Researcher: The target is ABC-three component system middle component 6, from Pseudomonadaceae: MSMLTLDSDPVLNPVNIGAELISFMLSKESNRFQLDDLYRFVQGRFSVSYDVFAYTMDWLYLIGAVDMDERGVVQYAP

The starting antibody Fv is: VH: QVQLVQSGAEVKKPGASVKVSCKAFGYTSYHDSIHWVRQAPGQGLEWVGWISPKYGETRYAQKFQGRVTMTRDTSISTAYMELSRLRSDDTAVYYCARSRLFMQKALDSWGQGTMVTVSS VL: DIQMTQSPSSVSASVGDRVTIACQASQYFINLLNWYQQRPGKAPQLLIYKANILKSGVPSRFSGSGSGTDFTLTINSLQPEDFATYYCQQGTGLDLTFGGGTKLEIK

Backbone model:
């Protein structure tokens, strides 16, 4: 299923970045995250730009893995 | 609601540069993106690139890489697109448009367009 | 690197007709296609996002469908204000790509 990859580097595809994001969120006591905090995590872990992060977040939202409330706070979704 | 208001029409000679502004009114989210899309007379829509106003990060279509610069001034809610080394085939209406995170790059608000004419 | 192909490039129709416009992607992608209407001399306006969701305020005579590589926009019972150019746009890549457009003209 290569339609979800941003390039040929497996580390940088949205599945890998998304999996690390979910693991990061699950490792915390709270299920509430600011977008800034998630971007800083991905930026530090993968050294990617905002456009790659935004693409990954859009994909996670599309598959139902994350949600966002009216204040822009992100939650891990069932 | 957001409204995007662009700067006025420009007439330029080949080799010059043009800078188009796009001011947002009612802009409410840090994570919205501003895209630039152009349309040559009688032609379709062509994506030029986008900017994250919060982070100042940009992405440009390959065709424009090296000739376009997108910037912003968050204090006045304004994004800019500058296109250099203009050619006659850069004659087009240039639109700014907004996308929101989680909307899969749907452009849900558009500026009125700025006609840029490149002629000698 | 997703190319979008629209067909037909133009269509003539009468008020009250049903019109279907097609958009094909060069590669399979997950159902993230947006549709725009552009009236002469005006900026484009978002009509449908995520292949089949109408933007608020868009009349119910518009509908979108499709998945994978094949997407359609359908207009039931055309009204005079529907004569415009329609564009599809993919939203799953890092770059945005538009279809070539379909001009809908009054017969």
């Amino acid at each position: 299923m290569s339609m979800l990859t941003l390039d040929s580097d497996p580390v940088l595809n949205p599945v890998n970045i998304g999996a690390e994001l979910i693991s990061f969120m699950l490792s915390k006591e709270s299920n509430r995250f600011q977008l800034d905090d998630l971007y800083r995590f991905v930026q530090g872990r993968f050294s990617v730009s905002y456009d790659v992060f935004a693409y990954t977040m859009d994909w996670l939202y599309l598959i139902g893995a994350v949600d966002m409330d009216e204040r822009g706070v992100v939650q891990y979704a069932p | 609601q957001v409204q995007l208001v662009q700067s006025g029409a420009e007439v330029k000679k080949p080799g010059a540069s043009v800078k188009v502004s796009c001011k947002a009114f009612g802009y409410t989210s840090y994570h919205d993106s501003i895209h630039w899309v152009r349309q040559a007379p009688g032609q379709g829509l062509e994506w030029v690139g986008w900017i994250s106003p919060k982070y100042g990060e940009t992405r440009y279509a390959q065709k424009f890489q090296g000739r376009v610069t997108m910037t912003r001034d968050t204090s006045i809610s304004t994004a800019y697109m500058e296109l250099s080394r203009l050619r006659s085939d850069d004659t087009a209406v240039y639109y700014c448009a907004r996308s929101r995170l989680f909307m899969q790059k749907a452009l849900d608000s558009w500026g009125q367009g700025t006609m840029v004419t490149v002629s000698s | 690197d997703i190319q979008m192909t629209q067909s037909p490039s133009s269509v003539s129709a009468s008020v009250g007709d049903r019109v279907t416009i097609a958009c094909q992607a060069s590669q399979y992608f997950i159902n993230l296609l947006n549709w725009y209407q552009q009236r002469p001399g005006k900026a484009p306006q978002l009509l449908i996002y995520k292949a089949n969701i109408l933007k608020s305020g868009v009349p119910s005579r518009f509908s979108g469908s499709g998945s994978g590589t094949d997407f359609t926009l359908t207009i039931n019972s055309l009204q005079p204000e529907d004569f415009a150019t329609y564009y599809c746009q993919q939203g799953t890549g890092l770059d945005l790509t538009f279809g070539g457009g379909t001009k809908l003209e009054i017969k």

Where do they meet?

Modeller: On a largely helical surface. Heavy-chain CDR-H2 sits around target Tyr50 and Asp51, CDR-H3 reaches Asp58 and its hydrophobic neighbours, and light-chain CDR-L3 meets target Tyr55. Numbering runs sequentially along each chain, without an antibody scheme. None of these binders has been made or assayed; structures and binding effects alike are predictions.

Researcher: Heavy-chain Phe102, in CDR-H3, lies against target Met57, Tyr61 and Met68, and its backbone hydrogen-bonds to Asp58. What does F102G do?

Modeller: It is predicted to be deleterious relative to the start. No reliable pose emerges, but removing the ring probably leaves that hydrophobic patch uncovered.

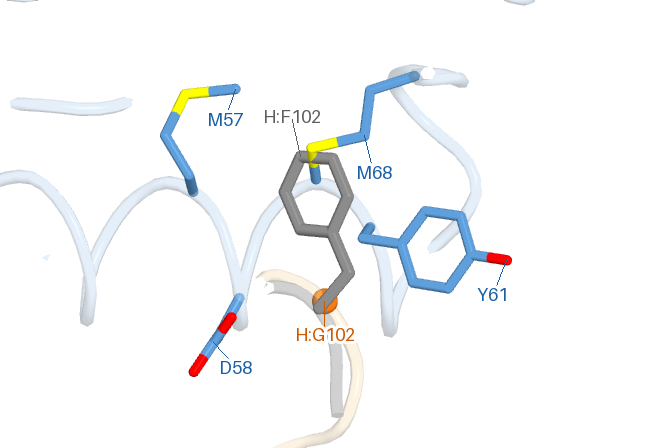
Heavy-chain F102G, with the old side chain gray, the new residue orange, and target Met57, Asp58, Tyr61 and Met68 blue. Here and below, any dashes link polar atoms that lie close in one sampled model; the text counts only contacts that most of the models share.

Researcher: And heavy-chain F102Y, at the same patch?

Modeller: That too is predicted to be deleterious, with an uncertain placement. The ring survives, so the added hydroxyl may be crowded or costly to bury.

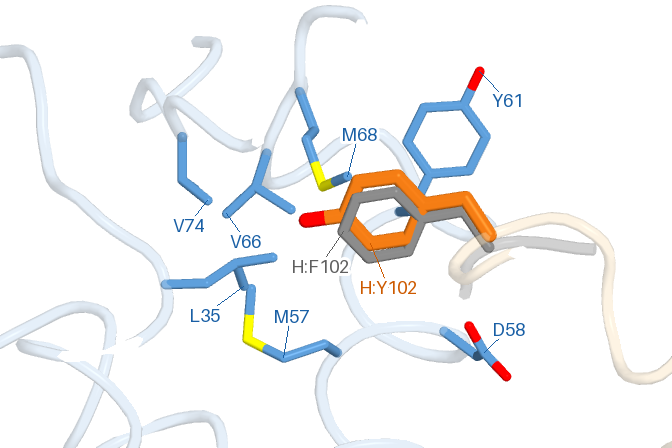
Heavy-chain F102Y among target Met57, Tyr61, Val66 and Met68.

Researcher: What about heavy-chain F102R?

Modeller: Arginine is predicted to be deleterious. Its contacts are unresolved, though a charged group plausibly suits the methionines less than a phenyl ring does.

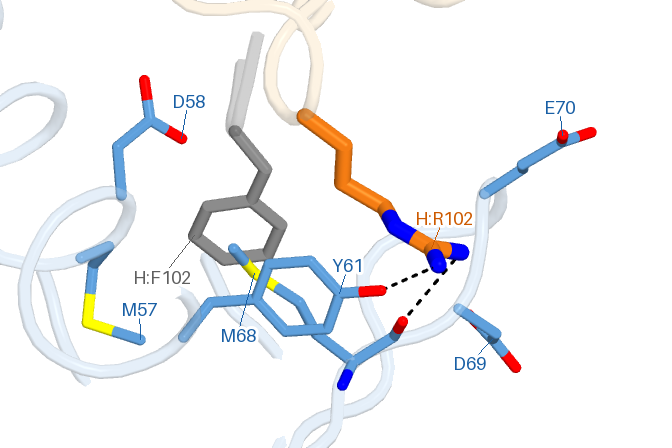
Heavy-chain F102R with target Met57, Tyr61, Met68 and Glu70.

Researcher: Another candidate combines heavy-chain H31Y, F102L and Q104P. His31, in CDR-H1, touches target Leu35, and Gln104, in CDR-H3, hydrogen-bonds to the backbone of target Asp58.

Modeller: The combination is predicted to be deleterious and gives no dependable structure. Leucine may underfill the patch, and proline cannot supply glutamine's hydrogen bond, but no single edit can be blamed.

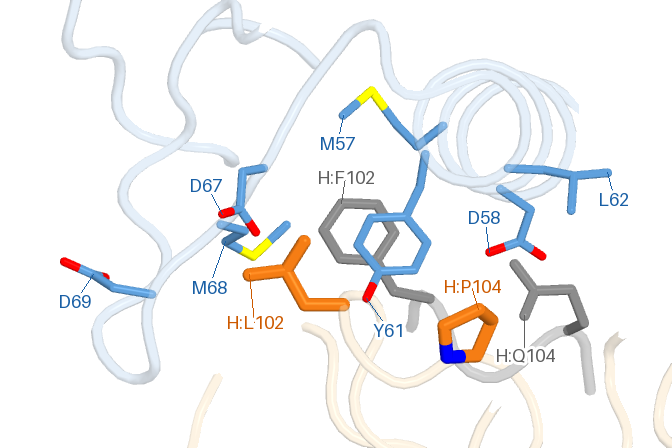
Heavy-chain F102L and Q104P near target Met57, Asp58, Tyr61 and Leu62.

Researcher: Suppose heavy-chain F102L comes with E57G and R59H in CDR-H2. Glu57 touches target Ser49 and Tyr50, hydrogen-bonding to Tyr39 and the Tyr50 backbone. Heavy-chain Arg59 forms a salt bridge with target Asp51.

Modeller: This candidate is predicted to be deleterious. Its geometry is unclear; weakened polar contacts, the missing ring, or both could be responsible.

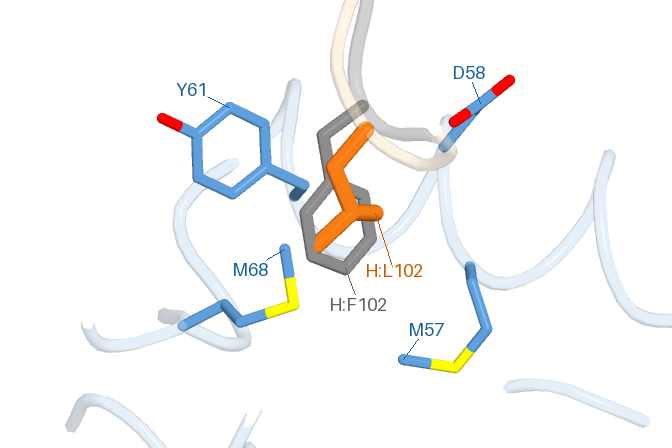
Heavy-chain F102L beside target Met57, Asp58, Tyr61 and Met68.

Researcher: How about heavy-chain Y55F and L101F with light-chain L94Q? Heavy-chain Tyr55 hydrogen-bonds to target Asp36 and contacts Tyr39 and Tyr50. Heavy-chain Leu101 meets target Leu35 and Ala54, while light-chain Leu94 meets target Asp51, Val52 and Tyr55.

Modeller: Together they are predicted to be deleterious, so the start remains the running best. Without a trustworthy pose, I can only suggest the lost hydroxyl, crowding by the new ring, or glutamine's polarity.

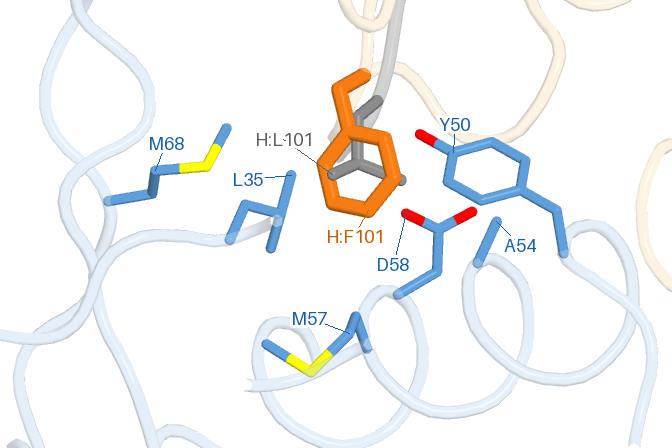
Heavy-chain L101F with target Leu35, Tyr50, Ala54 and Met57.

Researcher: Light-chain Gly93, in CDR-L3, only grazes target Tyr55. What happens with G93P?

Modeller: It is predicted to be strongly beneficial and becomes the running best. Proline rests against target Val52 and Tyr55, and light-chain Ile30 gains contact with target Pro14 and Trp59. Heavy-chain Ser52 eases off target Tyr50, and light-chain Thr92 loses its backbone hydrogen bond to target Tyr55. Added nonpolar surface and a stiffer loop probably outweigh those losses.

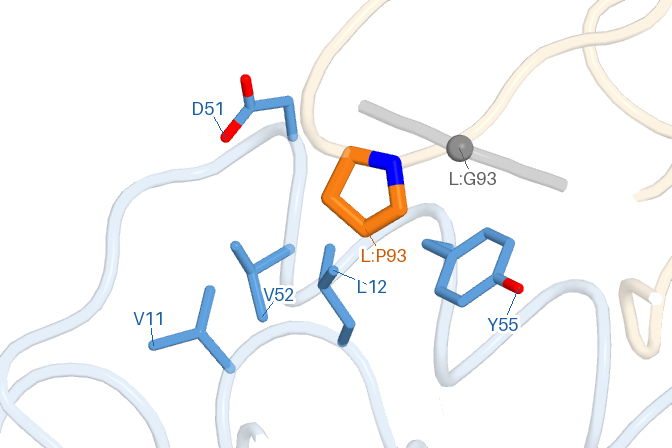
Light-chain G93P near target Leu12, Val52 and Tyr55, with the old binder laid onto the new pose.

Researcher: On that background, light-chain Leu94 touches target Leu12. What about light-chain L94S with heavy-chain L101S and F102W, which alter the CDR-H3 pair at the hydrophobic patch?

Modeller: That set is predicted to be strongly deleterious, and the complex cannot be placed reliably. The serines remove hydrophobic surface and tryptophan may be too large, but their effects are inseparable here.

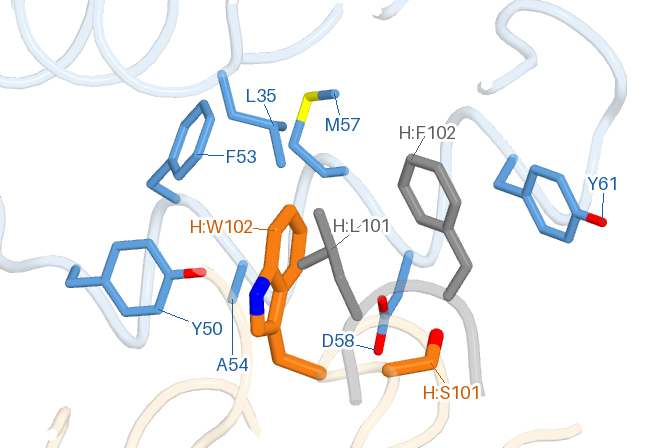
Heavy-chain F102W and L101S, laid onto the earlier design's pose, near target Leu35, Ala54, Met57 and Tyr61.

Researcher: Light-chain Ile30, in CDR-L1, sits against target Pro14 and Trp59. How does I30Y fare?

Modeller: Tyrosine is predicted to be beneficial and joins G93P in the running best. It keeps both contacts and adds target Asn13 and Val15, while the light-chain Phe29 backbone gains a hydrogen bond to target Tyr55. The larger side chain seems to cover more of this surface.

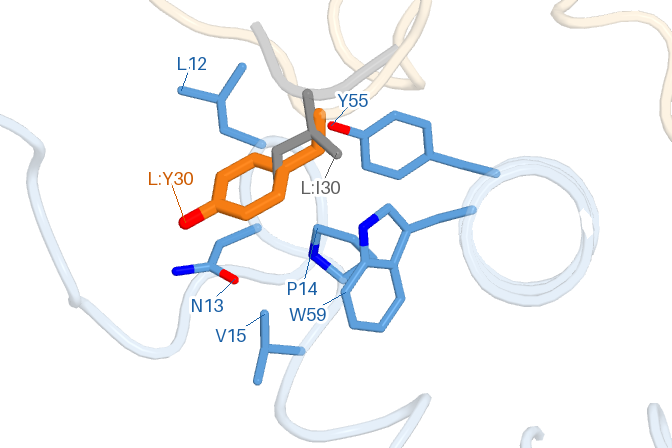
Light-chain I30Y with target Asn13, Pro14, Val15 and Trp59.

Researcher: And heavy-chain Q104I? Gln104 now hydrogen-bonds to target Asp58 through both backbone and side chain.

Modeller: The edit is predicted to be deleterious. Isoleucine touches Asp58 and keeps the backbone bond, but lacks the amide for the other, which may explain the cost. Light-chain contacts also rearrange, with Tyr30 losing target Val15.

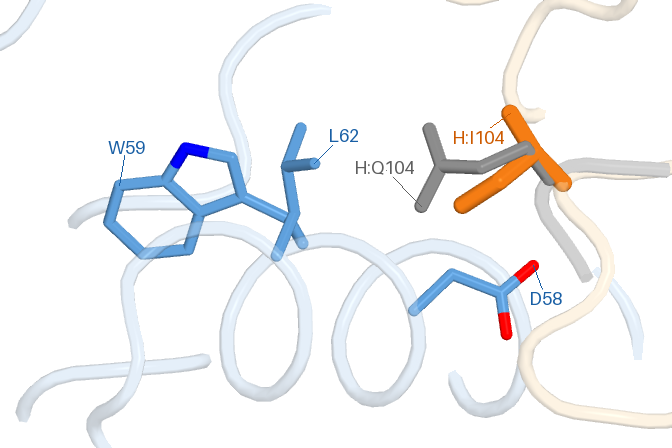
Heavy-chain Q104I beside target Asp58, Trp59 and Leu62.

Researcher: Heavy-chain Phe102 still covers target Met57, Tyr61 and Met68. What does F102K give?

Modeller: A candidate predicted to be strongly deleterious, with no settled pose. As with arginine, charge probably fits this patch poorly, despite target Asp58 nearby.

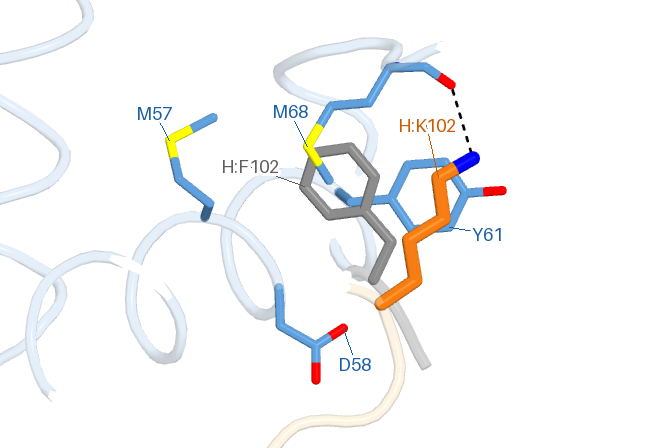
Heavy-chain F102K with target Met57, Asp58, Tyr61 and Met68.

Researcher: Light-chain Pro93 now contacts target Val11, Asp51, Val52 and Tyr55. What follows from P93G?

Modeller: Reverting is predicted to be strongly deleterious. Glycine merely brushes target Tyr55. Some starting contacts return, but light-chain Phe29 loses its hydrogen bond and light-chain Tyr30 loses target Asn13, suggesting that proline also helps position CDR-L1.

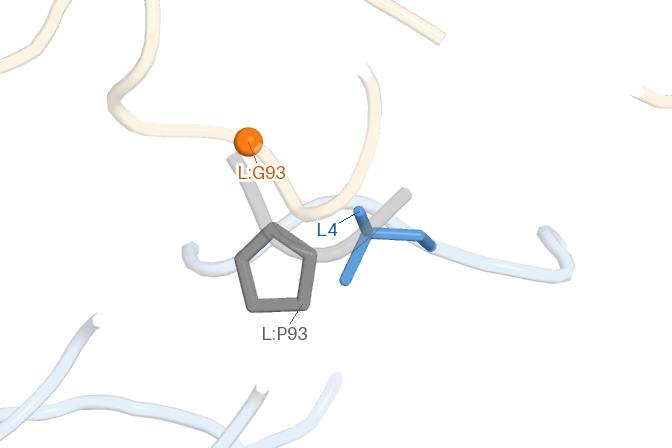
Light-chain P93G and target Leu4, with the old binder laid onto the new pose.

Researcher: And light-chain P93S, replacing the same proline?

Modeller: Serine is likewise predicted to be strongly deleterious. It only skims target Thr5 and Tyr55, the pose shifts, and heavy-chain Arg59, heavy-chain Gln104 and light-chain Phe29 lose hydrogen bonds. Like glycine, it presumably lacks proline's rigidity and nonpolar surface.

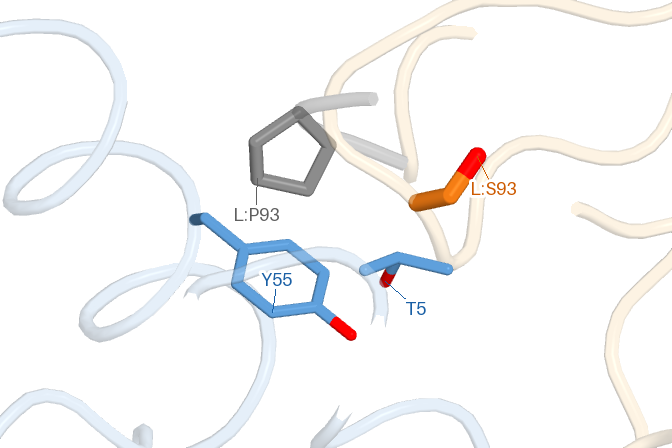
Light-chain P93S near target Thr5 and Tyr55, with the old binder laid onto the new pose.

Researcher: Heavy-chain Ser52, in CDR-H2, scarcely reaches target Tyr50. What about S52P?

Modeller: Here proline is predicted to be deleterious. It settles against Tyr50, as does heavy-chain Pro53, but the binder shifts. Heavy-chain His31 loses target Leu35, while heavy-chain Tyr55 loses target Tyr39 and trades its hydrogen bond to Asp36 for simple contact. The local gain apparently costs more elsewhere.

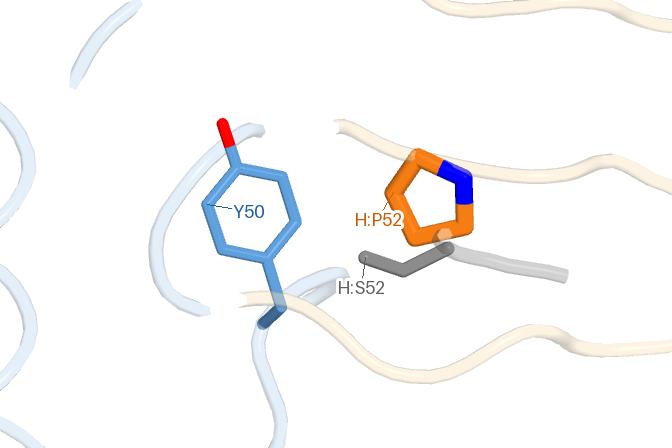
Heavy-chain S52P beside target Tyr50.

Researcher: Consider heavy-chain E57D and D108Y with light-chain G91A. Heavy-chain Glu57 engages target Tyr39, Ser49 and Tyr50. Asp108, in CDR-H3, has no stable target contact, and Gly91, in CDR-L3, just grazes target Tyr55.

Modeller: This candidate is predicted to be beneficial, and all three edits are kept. The shorter aspartate retains both hydrogen bonds and the Ser49 contact, though no longer resting against Tyr50. Tyr108 still has no steady partner, and Ala91 remains marginal. Heavy-chain Ser52, Tyr55 and Phe102 gain target Tyr50, Arg40 and Val66, respectively, while losses include the heavy-chain Gln104 side-chain hydrogen bond. These mixed changes neither clearly explain the result nor single out an edit.

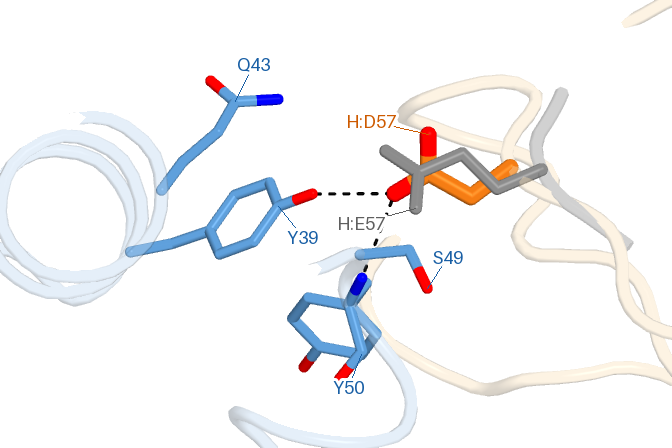
Heavy-chain E57D with target Tyr39, Gln43, Ser49 and Tyr50.

Researcher: Which design is best overall?

Modeller: The one carrying heavy-chain E57D and D108Y with light-chain I30Y, G91A and G93P. Together these are predicted to be strongly beneficial over the start, with a confidently modelled interface. Its sequence is: VH: QVQLVQSGAEVKKPGASVKVSCKAFGYTSYHDSIHWVRQAPGQGLEWVGWISPKYGDTRYAQKFQGRVTMTRDTSISTAYMELSRLRSDDTAVYYCARSRLFMQKALYSWGQGTMVTVSS VL: DIQMTQSPSSVSASVGDRVTIACQASQYFYNLLNWYQQRPGKAPQLLIYKANILKSGVPSRFSGSGSGTDFTLTINSLQPEDFATYYCQQATPLDLTFGGGTKLEIK

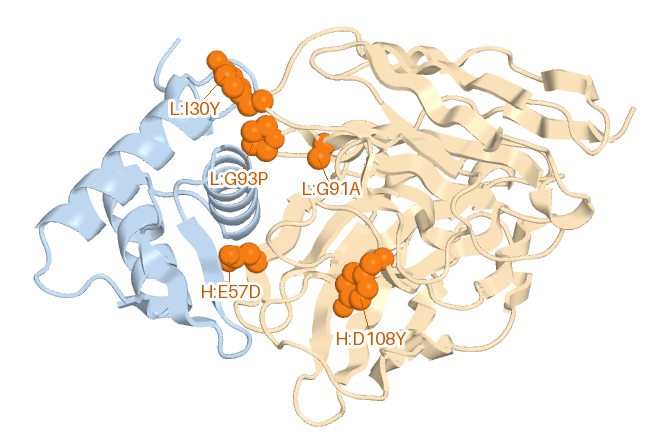
The whole final complex, with the target pale blue, the binder pale orange and side chains that differ from the start as orange spheres.

Researcher: What does this target want from a binder?

Modeller: The predictions favor light-chain Pro93 against target Leu12 and Tyr55, and light-chain Tyr30 over target Pro14 and Val15. At heavy-chain 102, they favor phenylalanine for the target patch of Met57, Tyr61, Val66 and Met68, with heavy-chain Leu101 alongside.

Polar heavy-chain residues complete the modelled interface: Tyr55 bonds to target Asp36, Asp57 to target Tyr39, and Arg59 to target Asp51, though these three and Leu101 change only in combined edits. The CDR-H3 backbone holds target Asp58, and glutamine is preferred to isoleucine at heavy-chain 104.

The predictions argue against removing the ring at heavy-chain 102 or putting a hydroxyl or positive charge there, against glycine or serine at light-chain 93, and against proline at heavy-chain 52, where closer packing comes with a displaced binder.